Side-chain swaps in an antibody Fv modelled against a Trichoplax PH domain-containing protein

The starting design is an antibody Fv that sits over a short protruding stretch of its target, a PH domain-containing protein from Trichoplax. All structures and effects on binding described here are computed, and should be read as plausible estimates from structure prediction rather than measurements.

Target sequence: MEESGNSHKEGWLYKRHSNFVAHKWKKLWFRLKDTKLYYGESEQDLIKSLELEGCELAESSIDKKEFCFCIKPHKSKRIYYIHACNRDDQNEWMQAICFAKATGNTTDQSQACIIQ

Starting design: VH: EVQLVESGPALVKPTQTLTLTCSFSGFSLEDYGVAVSWIRQPPGKALEWLALIFHEDGSTYITYSSSLKTRLTISKDTSKSQVVLTMTNMDPVDTATYYCARNIYNEEQDSSWADLWGRGTLVTVSS VL: QPVLTQPPSASGTPGQRVTISCSGSSSNIGSYGVSWYQQVPGTAPKLLIYGNNNRPSGVPDRFSGSKSATSASLAISGLQSEDEADYYCAARDISGTVSNVFGGGTKLTVL

Predicted structure:
């Protein structure tokens, strides 16, 4: 059961880091607060964030990773790929993000993030 | 609107160092998923990739052709929208048209491609 | 010695379908997206296909790309005289330090 008014969540997740020379999954600390998802190398060093309001959220099979989801911030070219440690953790994160990105009732349905 | 233009000497002597400049407009190396690369093509021969430079999270990253890496240096000047390639110890076999190109990276496809090319500049290495 | 292997030449008559192959390995085509370039002699290469099968804006839909395992293919349907050019495939390669590699090129002649 989702707890109303408690859209705060934090913990370790793995984020895909990919560019012209490398791709790897980095373990980072994430903190969801209000409509923003903060992240960094540690709980005390959350120097990056992304805006969740109006974002697209879906499950992903990129790199054949289990428990993976993706976030495409509103009006952004970038897609963020994140995987959790297990299915329950994935579901809890996706529900928390879904709540933060929208108002009103939303069905917890996963969709693949696709960019062409 | 988006352009890259190569400049440098048309003729160098063996053992000299070649310096080529890529001047570009209509994009920034600080844009997400953008890089500049150098490619050469000896007359009548295939394209050969040389180097790539990009910016990410406040840092500059570079990769070189493995066979030529000891002779190559690439750098950028973001304020001038320029990338510079230096190649030491030139030899007649290095005679080629040298291109710079904009590369795009896309995480979804885990791929990179050169979507825009300069016109190229012919460099002849002759004694 | 290109890492990606292409036939050195191909030919067809106007209106025909022509395919150009590009053979690689698990360290390049098998793992990464393939791009294709057209080069009219005396000019710079031009992007035709990226990410295996995507066409940039302005490229006619008679050009198409595909990939299977460690090989890629460029198909040109409705061949036209203006398609006479050299064609190169390319991909990222990780067999050593991360690099980009081109095929040896295919000269297409329109008969």
């Amino acid at each position: 059961m989702e707890e109303s008014g408690n859209s705060h969540k934090e913990g370790w997740l793995y984020k895909r880091h990919s560019n012209f020379v490398a791709h790897k999954w980095k373990k980072l600390w994430f903190r969801l607060k209000d409509t923003k998802l903060y992240y960094g190398e540690s709980e005390q060093d959350l120097i990056k964030s992304l805006e969740l309001e109006g974002c697209e959220l879906a499950e992903s099979s990129i790199d054949k990773k289990e428990f993976c989801f993706c976030i495409k911030p509103h009006k952004s070219k970038r897609i963020y790929y994140i995987h959790a440690c297990n299915r329950d953790d994935q579901n809890e994160w996706m529900q928390a993000i879904c709540f933060a990105k929208a108002t009103g009732n939303t069905t917890d349905q996963s969709q693949a993030c696709i960019i062409q | 609107e988006v352009q890259l233009v190569e400049s440098g000497p048309a003729l160098v002597k063996p053992t000299q160092t070649l310096t080529l400049t890529c001047s570009f407009s209509g994009f920034s190396l600080e844009d997400y998923g953008v890089a500049v690369s150098w490619i050469r093509q000896p007359p009548g021969k295939a394209l050969e990739w040389l180097a790539l430079i990009f910016h990410e999270d406040g840092s500059t990253y570079i990769t070189y052709s493995s066979s030529l890496k000891t002779r190559l240096t690439i750098s950028k000047d973001t304020s001038k929208s320029q990338v510079v390639l230096t190649m030491t110890n030139m030899d007649p076999v290095d005679t080629a048209t040298y291109y710079c190109a904009r590369n795009i990276y896309n995480e979804e496809q885990d791929s990179s491609w050169a979507d825009l090319w300069g016109r190229g500049t012919l460099v002849t290495v002759s004694s | 010695q290109p890492v990606l292997t292409q036939p050195p030449s191909a030919s067809g008559t106007p209106g025909q379908r022509v395919t150009i192959s590009c053979s690689g390995s698990s360290s390049n085509i098998g793992s990464y997206g393939v791009s294709w370039y057209q080069q009219v002699p005396g000019t710079a290469p031009k992007l035709l296909i990226y990410g295996n099968n995507n066409r940039p804006s302005g490229v006619p839909d008679r050009f198409s790309g595909s990939k299977s395992a460690t090989s890629a293919s460029l198909a040109i349907s409705g061949l036209q005289s203006e398609d006479e050019a050299d064609y190169y495939c390319a991909a990222r390669d990780i067999s050593g330090t991360v690099s980009n590699v081109f095929g040896g090129g295919t000269k297409l002649t329109v008969l």

Heavy- and light-chain residues carry the prefixes H: and L:, and target residues have none. Numbering is sequential along each chain, not an antibody scheme.

Target Phe20 lies against H:Ala35, H:Leu52, H:Phe54, H:Asn103, H:Tyr105 and H:Ser112, while Val21 meets H:Phe54, H:Thr63 and L:Val98. Hydrogen bonds join H:Glu56 to His17 and Asn19, H:Tyr105 to Ser18, and L:Arg92 to the backbone of Asn19 and Phe20. Salt bridges pair H:Asp57 with Lys48, H:Glu107 with Arg78, and H:Asp110 with Arg16. Each round is compared with the reference, the best design so far.

Round 1. H:Tyr105Gln/Glu107Lys is predicted to be deleterious. In the starting design, these CDR-H3 positions supply a ring against Ser18, Asn19 and Phe20 and an acid paired with Arg78. The variant cannot be placed reliably on the target. Removing the ring and bringing a positive charge near arginines are both plausible causes.

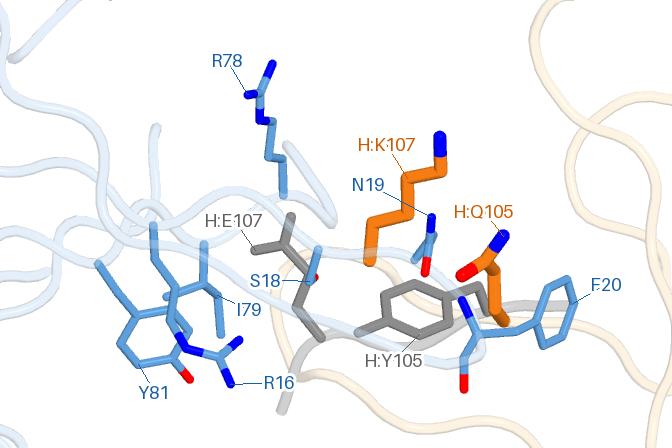
Close-up of H:Tyr105Gln/Glu107Lys with Arg16, Ser18, Asn19, Phe20 and Arg78, showing old side chains in gray, new ones in orange and target residues in blue. Throughout, dashed lines are the polar contacts of just the one model drawn; the text counts only contacts that most of the models share.

Round 2. For H:Asn103Leu/Tyr105His the predicted effect is positive, and this variant becomes the reference. Leucine keeps the CDR-H3 contact with Phe20 and probably suits that ring better than a polar amide. Histidine preserves the tyrosine's packing and its hydrogen bond to Ser18, and also bonds to the Ser18 backbone. Nearby, H:Glu108 comes to rest on Tyr81. Neither swap can be credited alone.

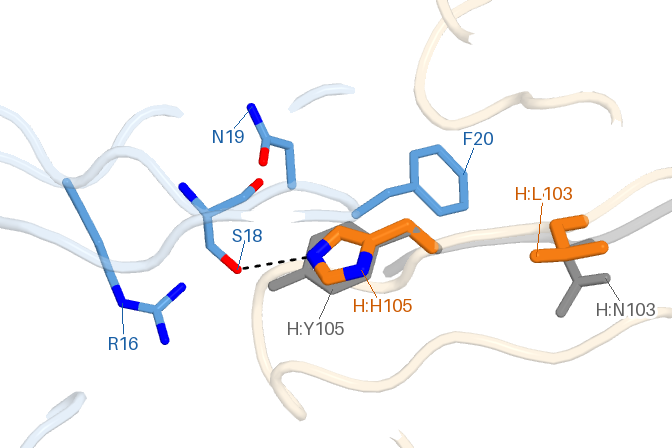
H:Asn103Leu/Tyr105His beside Arg16, Ser18, Asn19 and Phe20.

Round 3. H:Glu107Arg is predicted to be strongly deleterious. The glutamate pairs with Arg78, lies against Ser18 and hydrogen-bonds to Arg16 through backbone, whereas the arginine variant has no dependable binding mode. Charge repulsion is the likely explanation, and it would also fit the lysine of round 1.

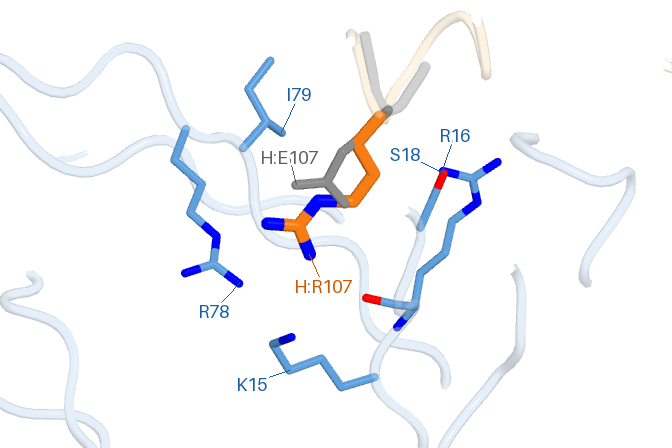
H:Glu107Arg, overlaid on the reference pose, with Arg16, Ser18 and Arg78.

Round 4. H:Asp110Asn is predicted to be beneficial and is carried forward. In the current reference, this CDR-H3 aspartate hydrogen-bonds to Ser18 and His23 and rests against His23, without its original salt bridge to Arg16. Asparagine makes the same contacts, so they do not explain the gain. A neutral amide of the same size may be cheaper to shield from water.

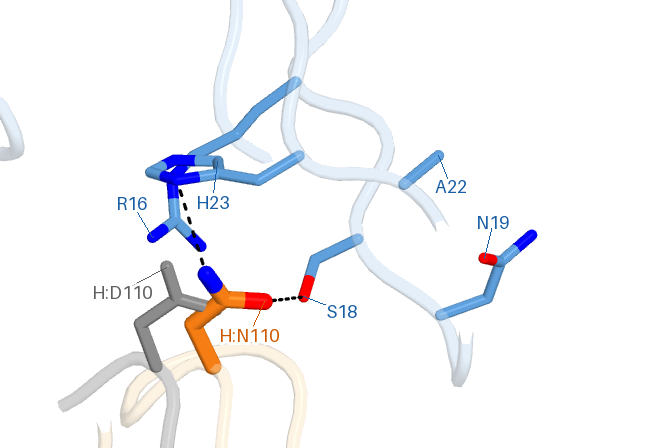
H:Asp110Asn with Arg16, Ser18 and His23.

Round 5. The predicted effect of H:Tyr32Phe is positive, making it the new reference. The CDR-H1 tyrosine both lies against Arg78 and hydrogen-bonds to it, and phenylalanine keeps only the packing. The ring therefore seems to be the useful part, perhaps through a cation–π interaction, while the hydroxyl is dispensable.

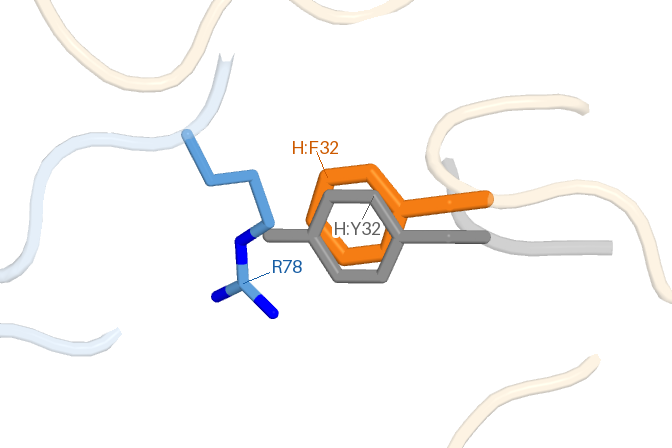
H:Tyr32Phe next to Arg78.

Round 6. H:Ala35Phe/Phe54Leu has a large negative predicted effect. The enlarged residue 35 still meets Phe20, but leucine at CDR-H2 position 54 touches only Asn19, giving up Phe20 and Val21. The Fv shifts, gaining contacts with His17 but separating H:Phe32 from Arg78, H:Asp57 from Lys48 and H:Leu103 from Phe20. Moving bulk from one position to the other probably distorts the pocket around Phe20.

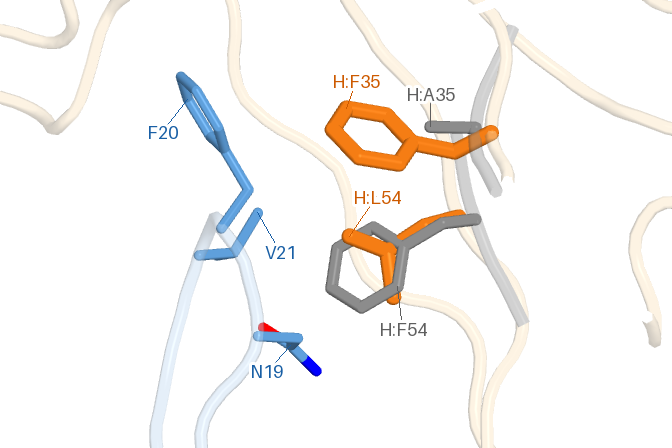
H:Ala35Phe/Phe54Leu with Asn19, Phe20 and Val21, the old binder superimposed on the variant's pose.

Round 7. H:Asp57Ser/Ser112Thr is predicted to be deleterious. In CDR-H2, serine reduces the salt bridge with Lys48 to a hydrogen bond. In CDR-H3, threonine touches Phe20 as serine does, but the backbone hydrogen bond between H:Glu107 and Ser18 disappears. Either the lost charge or crowding by the added methyl group could be responsible.

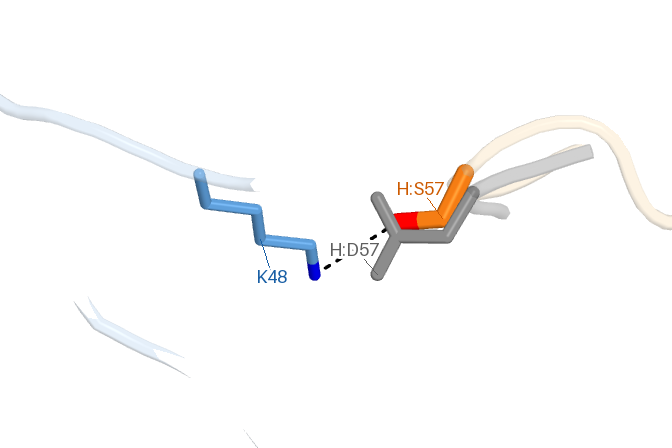
H:Asp57Ser next to Lys48.

Round 8. With H:Phe32Tyr/Ser112Tyr, the predicted effect is negative. Both tyrosines keep their predecessors' partners, Arg78 and Phe20 respectively. However, H:His105 and H:Glu107 lose backbone hydrogen bonds with Ser18, and the salt bridge to Arg78 breaks. A large residue at 112 may displace CDR-H3, although undoing round 5 could itself account for the decline.

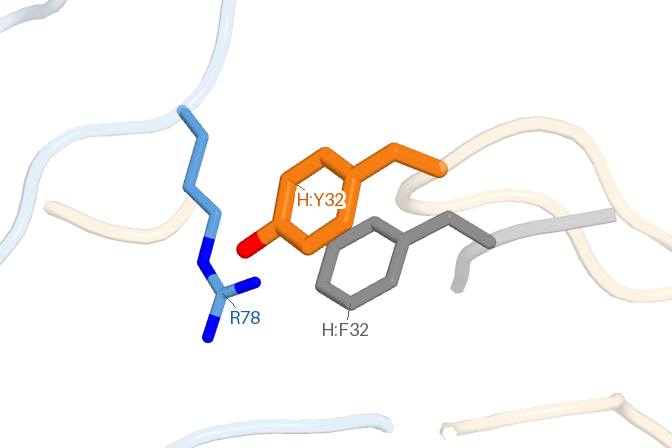
H:Phe32Tyr next to Arg78.

Round 9. H:Asn106Phe/Asn110Leu is predicted to be highly deleterious. H:Asn106 only grazes Ser18 in the reference, but H:Asn110 hydrogen-bonds to Ser18 and His23, which a leucine side chain cannot do. The variant's position on the target is uncertain. Two hydrophobic groups probably suit this polar patch poorly.

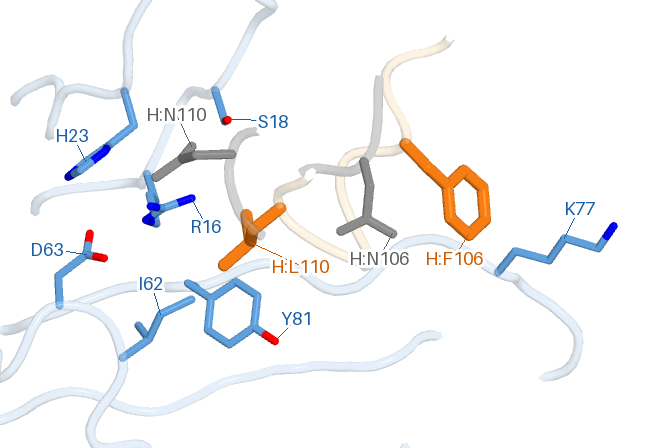
H:Asn106Phe/Asn110Leu with Arg16, Ser18, His23 and Tyr81.

Round 10. H:Asn110Gln carries a large negative predicted effect. Glutamine keeps the contacts with His23 but no longer bonds to Ser18. Backbone hydrogen bonds from H:His105 to Ser18 and Asn19, and between H:Glu107 and Ser18, also vanish. Since the amide is unchanged, the extra methylene presumably pushes the loop out of register.

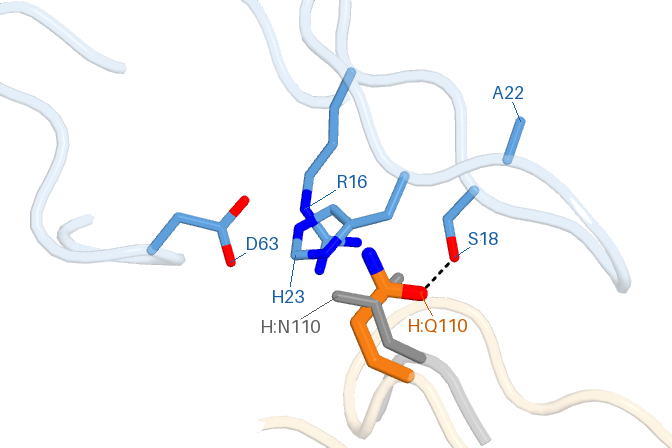
H:Asn110Gln with Arg16, Ser18 and His23.

Round 11. H:Phe32Asn is predicted to be strongly deleterious. The ring's packing on Arg78 is gone, and asparagine finds no lasting partner. H:Glu107 gives up its backbone hydrogen bonds with Arg16 and Ser18 and meets His17 instead, while H:Asp57 loses Lys48. The ring appears to help set the orientation of the whole Fv.

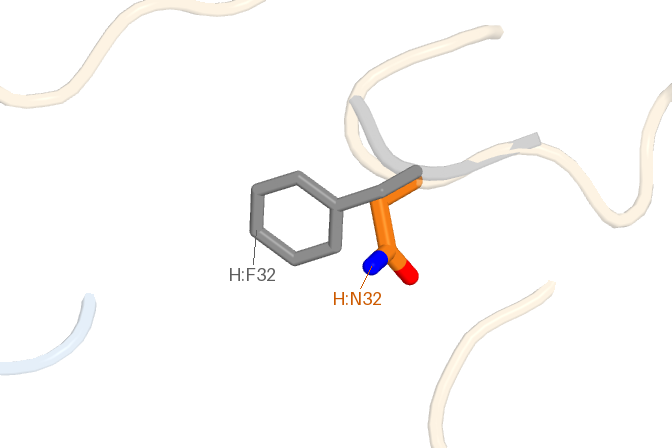
H:Phe32Asn, with the old binder superimposed on the variant's pose.

Round 12. H:Gly33Leu/Leu52Phe is predicted to be beneficial, and both swaps enter the reference. Where the CDR-H1 glycine only skims Phe20, leucine rests on Asn19. Phenylalanine extends the contact at position 52 from Phe20 to Val21. The added nonpolar surface apparently outweighs the loss of H:Thr63 from Val21 and of the bond from H:His105 to the Ser18 backbone.

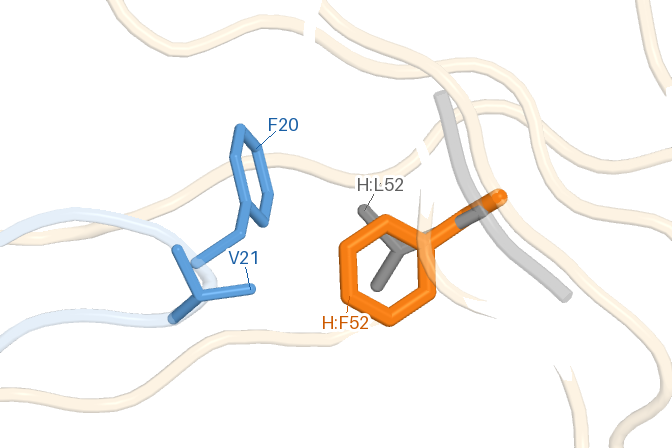
H:Leu52Phe with Phe20 and Val21.

Round 13. H:Phe52Gln is predicted to be neutral, so the reference stands. Glutamine makes only marginal contact with Phe20 and Val21, against which the ring packs. That packing thus seems to contribute little, which suggests, without proving, that H:Leu33 provides the gain in round 12.

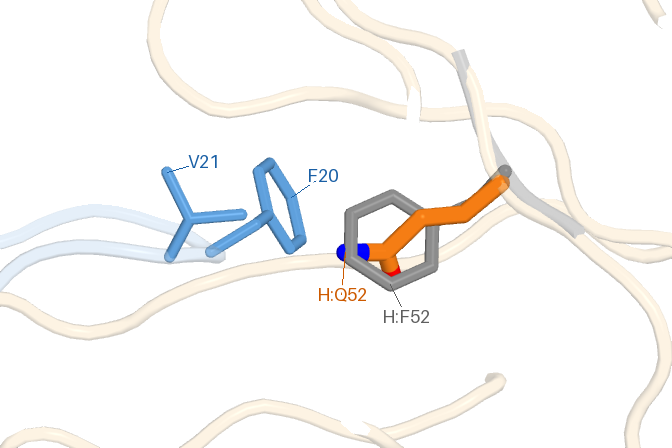
H:Phe52Gln with Phe20 and Val21.

Round 14. For H:Glu56Met/Ile104Thr, the predicted effect is strongly negative. The CDR-H2 glutamate hydrogen-bonds to His17 and Asn19, a role methionine is ill equipped to fill, while H:Ile104 merely brushes Phe20. No trustworthy arrangement of the complex emerges. The lost bonds are the obvious suspect, but the isoleucine may also support the shape of CDR-H3.

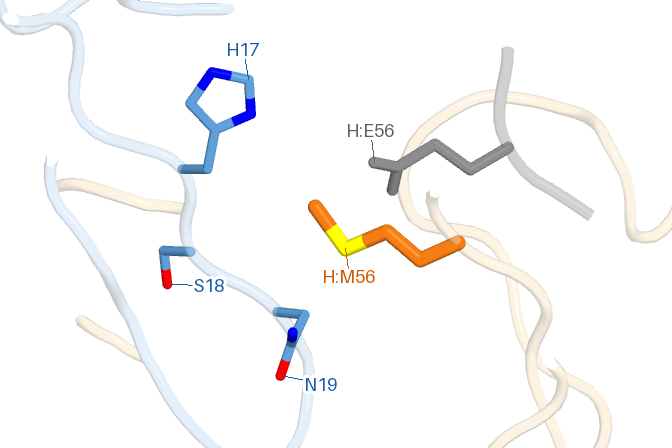
H:Glu56Met with His17, Ser18 and Asn19.

Round 15. H:Leu33Met/Phe54Met is predicted to be highly deleterious. Methionine keeps the Asn19 contact at position 33, but at 54 it covers Asn19 and Phe20 without reaching Val21. L:Arg92 leaves Phe20 and bonds to the Val21 backbone instead. Together with round 6, this suggests that aliphatic chains replace the flat ring at 54 poorly, though neither round isolates that swap.

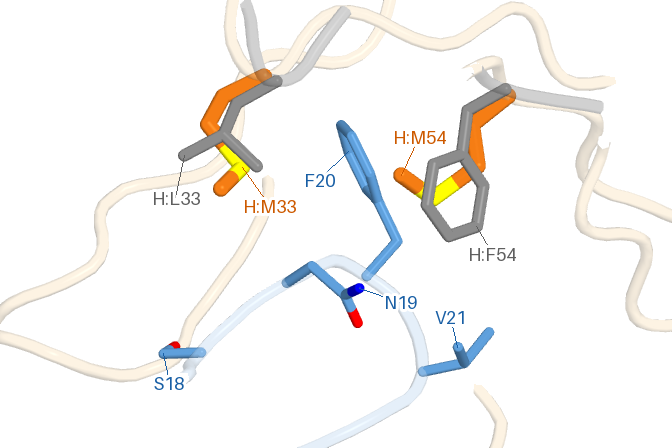
H:Leu33Met/Phe54Met with Asn19, Phe20 and Val21.

Round 16. A large negative effect is predicted for H:Leu33Phe/Glu108Asp. The reference has leucine against Asn19 and the CDR-H3 glutamate against Tyr81, while the variant cannot be positioned with any certainty. Phenylalanine may be too bulky for the first site, or aspartate too short for the second.

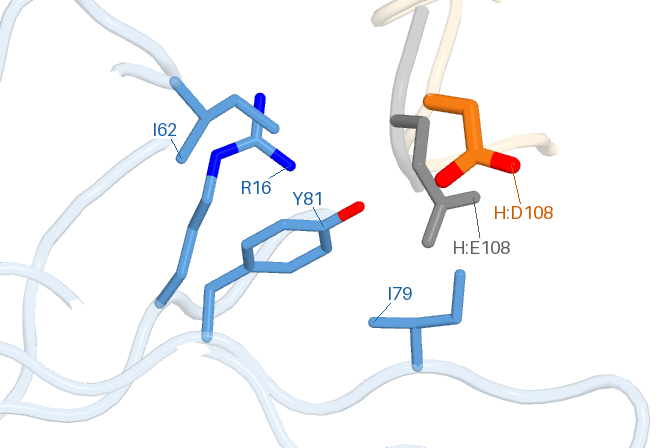
H:Glu108Asp, overlaid on the reference pose, with Arg16, Ile62, Ile79 and Tyr81.

Round 17. H:Phe52Thr/Asp57Asn is predicted to be neutral and is not carried forward. Threonine loses steady contact with Phe20 and Val21, and H:Thr63 returns to Val21. Asparagine replaces the salt bridge to Lys48 with a hydrogen bond. Unless the swaps offset each other, the charge at 57 is unnecessary, which points toward H:Ser112Thr or the short reach of serine as the problem in round 7.

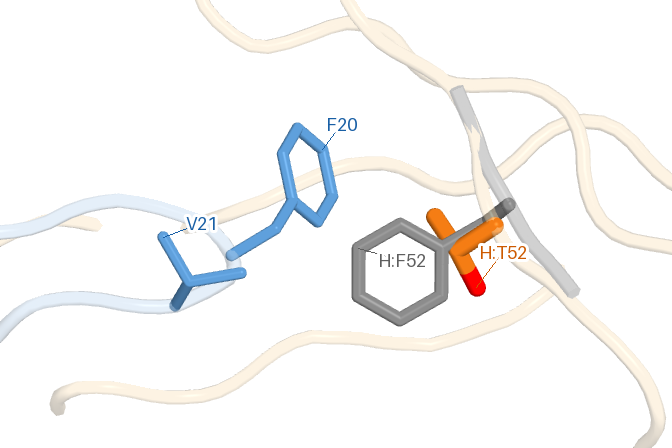
H:Phe52Thr with Phe20 and Val21.

The best design overall is the reference from round 12, carrying H:Tyr32Phe/Gly33Leu/Leu52Phe/Asn103Leu/Tyr105His/Asp110Asn with an unchanged light chain. Its predicted binding is far better than that of the starting design, and its interface is modelled with confidence.

Final design: VH: EVQLVESGPALVKPTQTLTLTCSFSGFSLEDFLVAVSWIRQPPGKALEWLAFIFHEDGSTYITYSSSLKTRLTISKDTSKSQVVLTMTNMDPVDTATYYCARLIHNEEQNSSWADLWGRGTLVTVSS VL: QPVLTQPPSASGTPGQRVTISCSGSSSNIGSYGVSWYQQVPGTAPKLLIYGNNNRPSGVPDRFSGSKSATSASLAISGLQSEDEADYYCAARDISGTVSNVFGGGTKLTVL

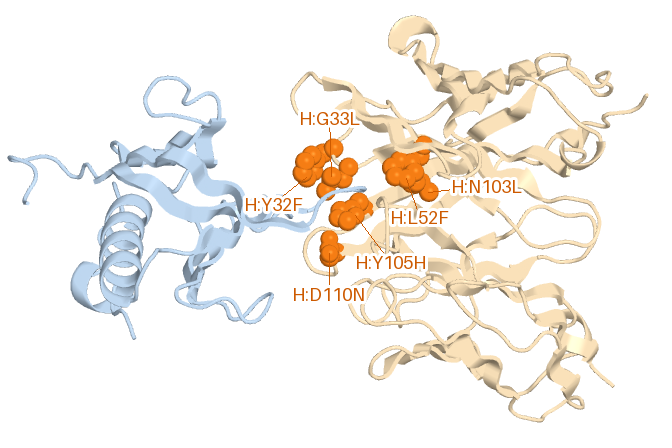
The whole final complex, with the target in pale blue, the binder in pale orange and side chains that differ from the start as orange spheres.

The predictions favor a binder that encloses Phe20 and Val21 while hydrogen-bonding to the polar residues on either side. The preferred lining has an aromatic ring at H:54, leucines at H:33 and H:103, and small residues at H:35 and H:112, although these preferences all rest on paired swaps. Histidine at H:105, asparagine at H:110 and glutamate at H:56 serve His17, Ser18, Asn19 and His23, with L:Arg92 holding the target backbone. Arg78 is best met by phenylalanine at H:32 and an acid at H:107. Position H:52 is tolerant, and H:57 appears to accept an amide opposite Lys48.

The clearest things to avoid, according to the predictions, are a positive charge at H:107, a longer side chain at H:110 and loss of the ring at H:32. Less certainly, they also disfavor extra bulk at H:33, H:35 or H:112, an aliphatic residue at H:54, and hydrophobic replacements for the hydrogen-bonding side chains.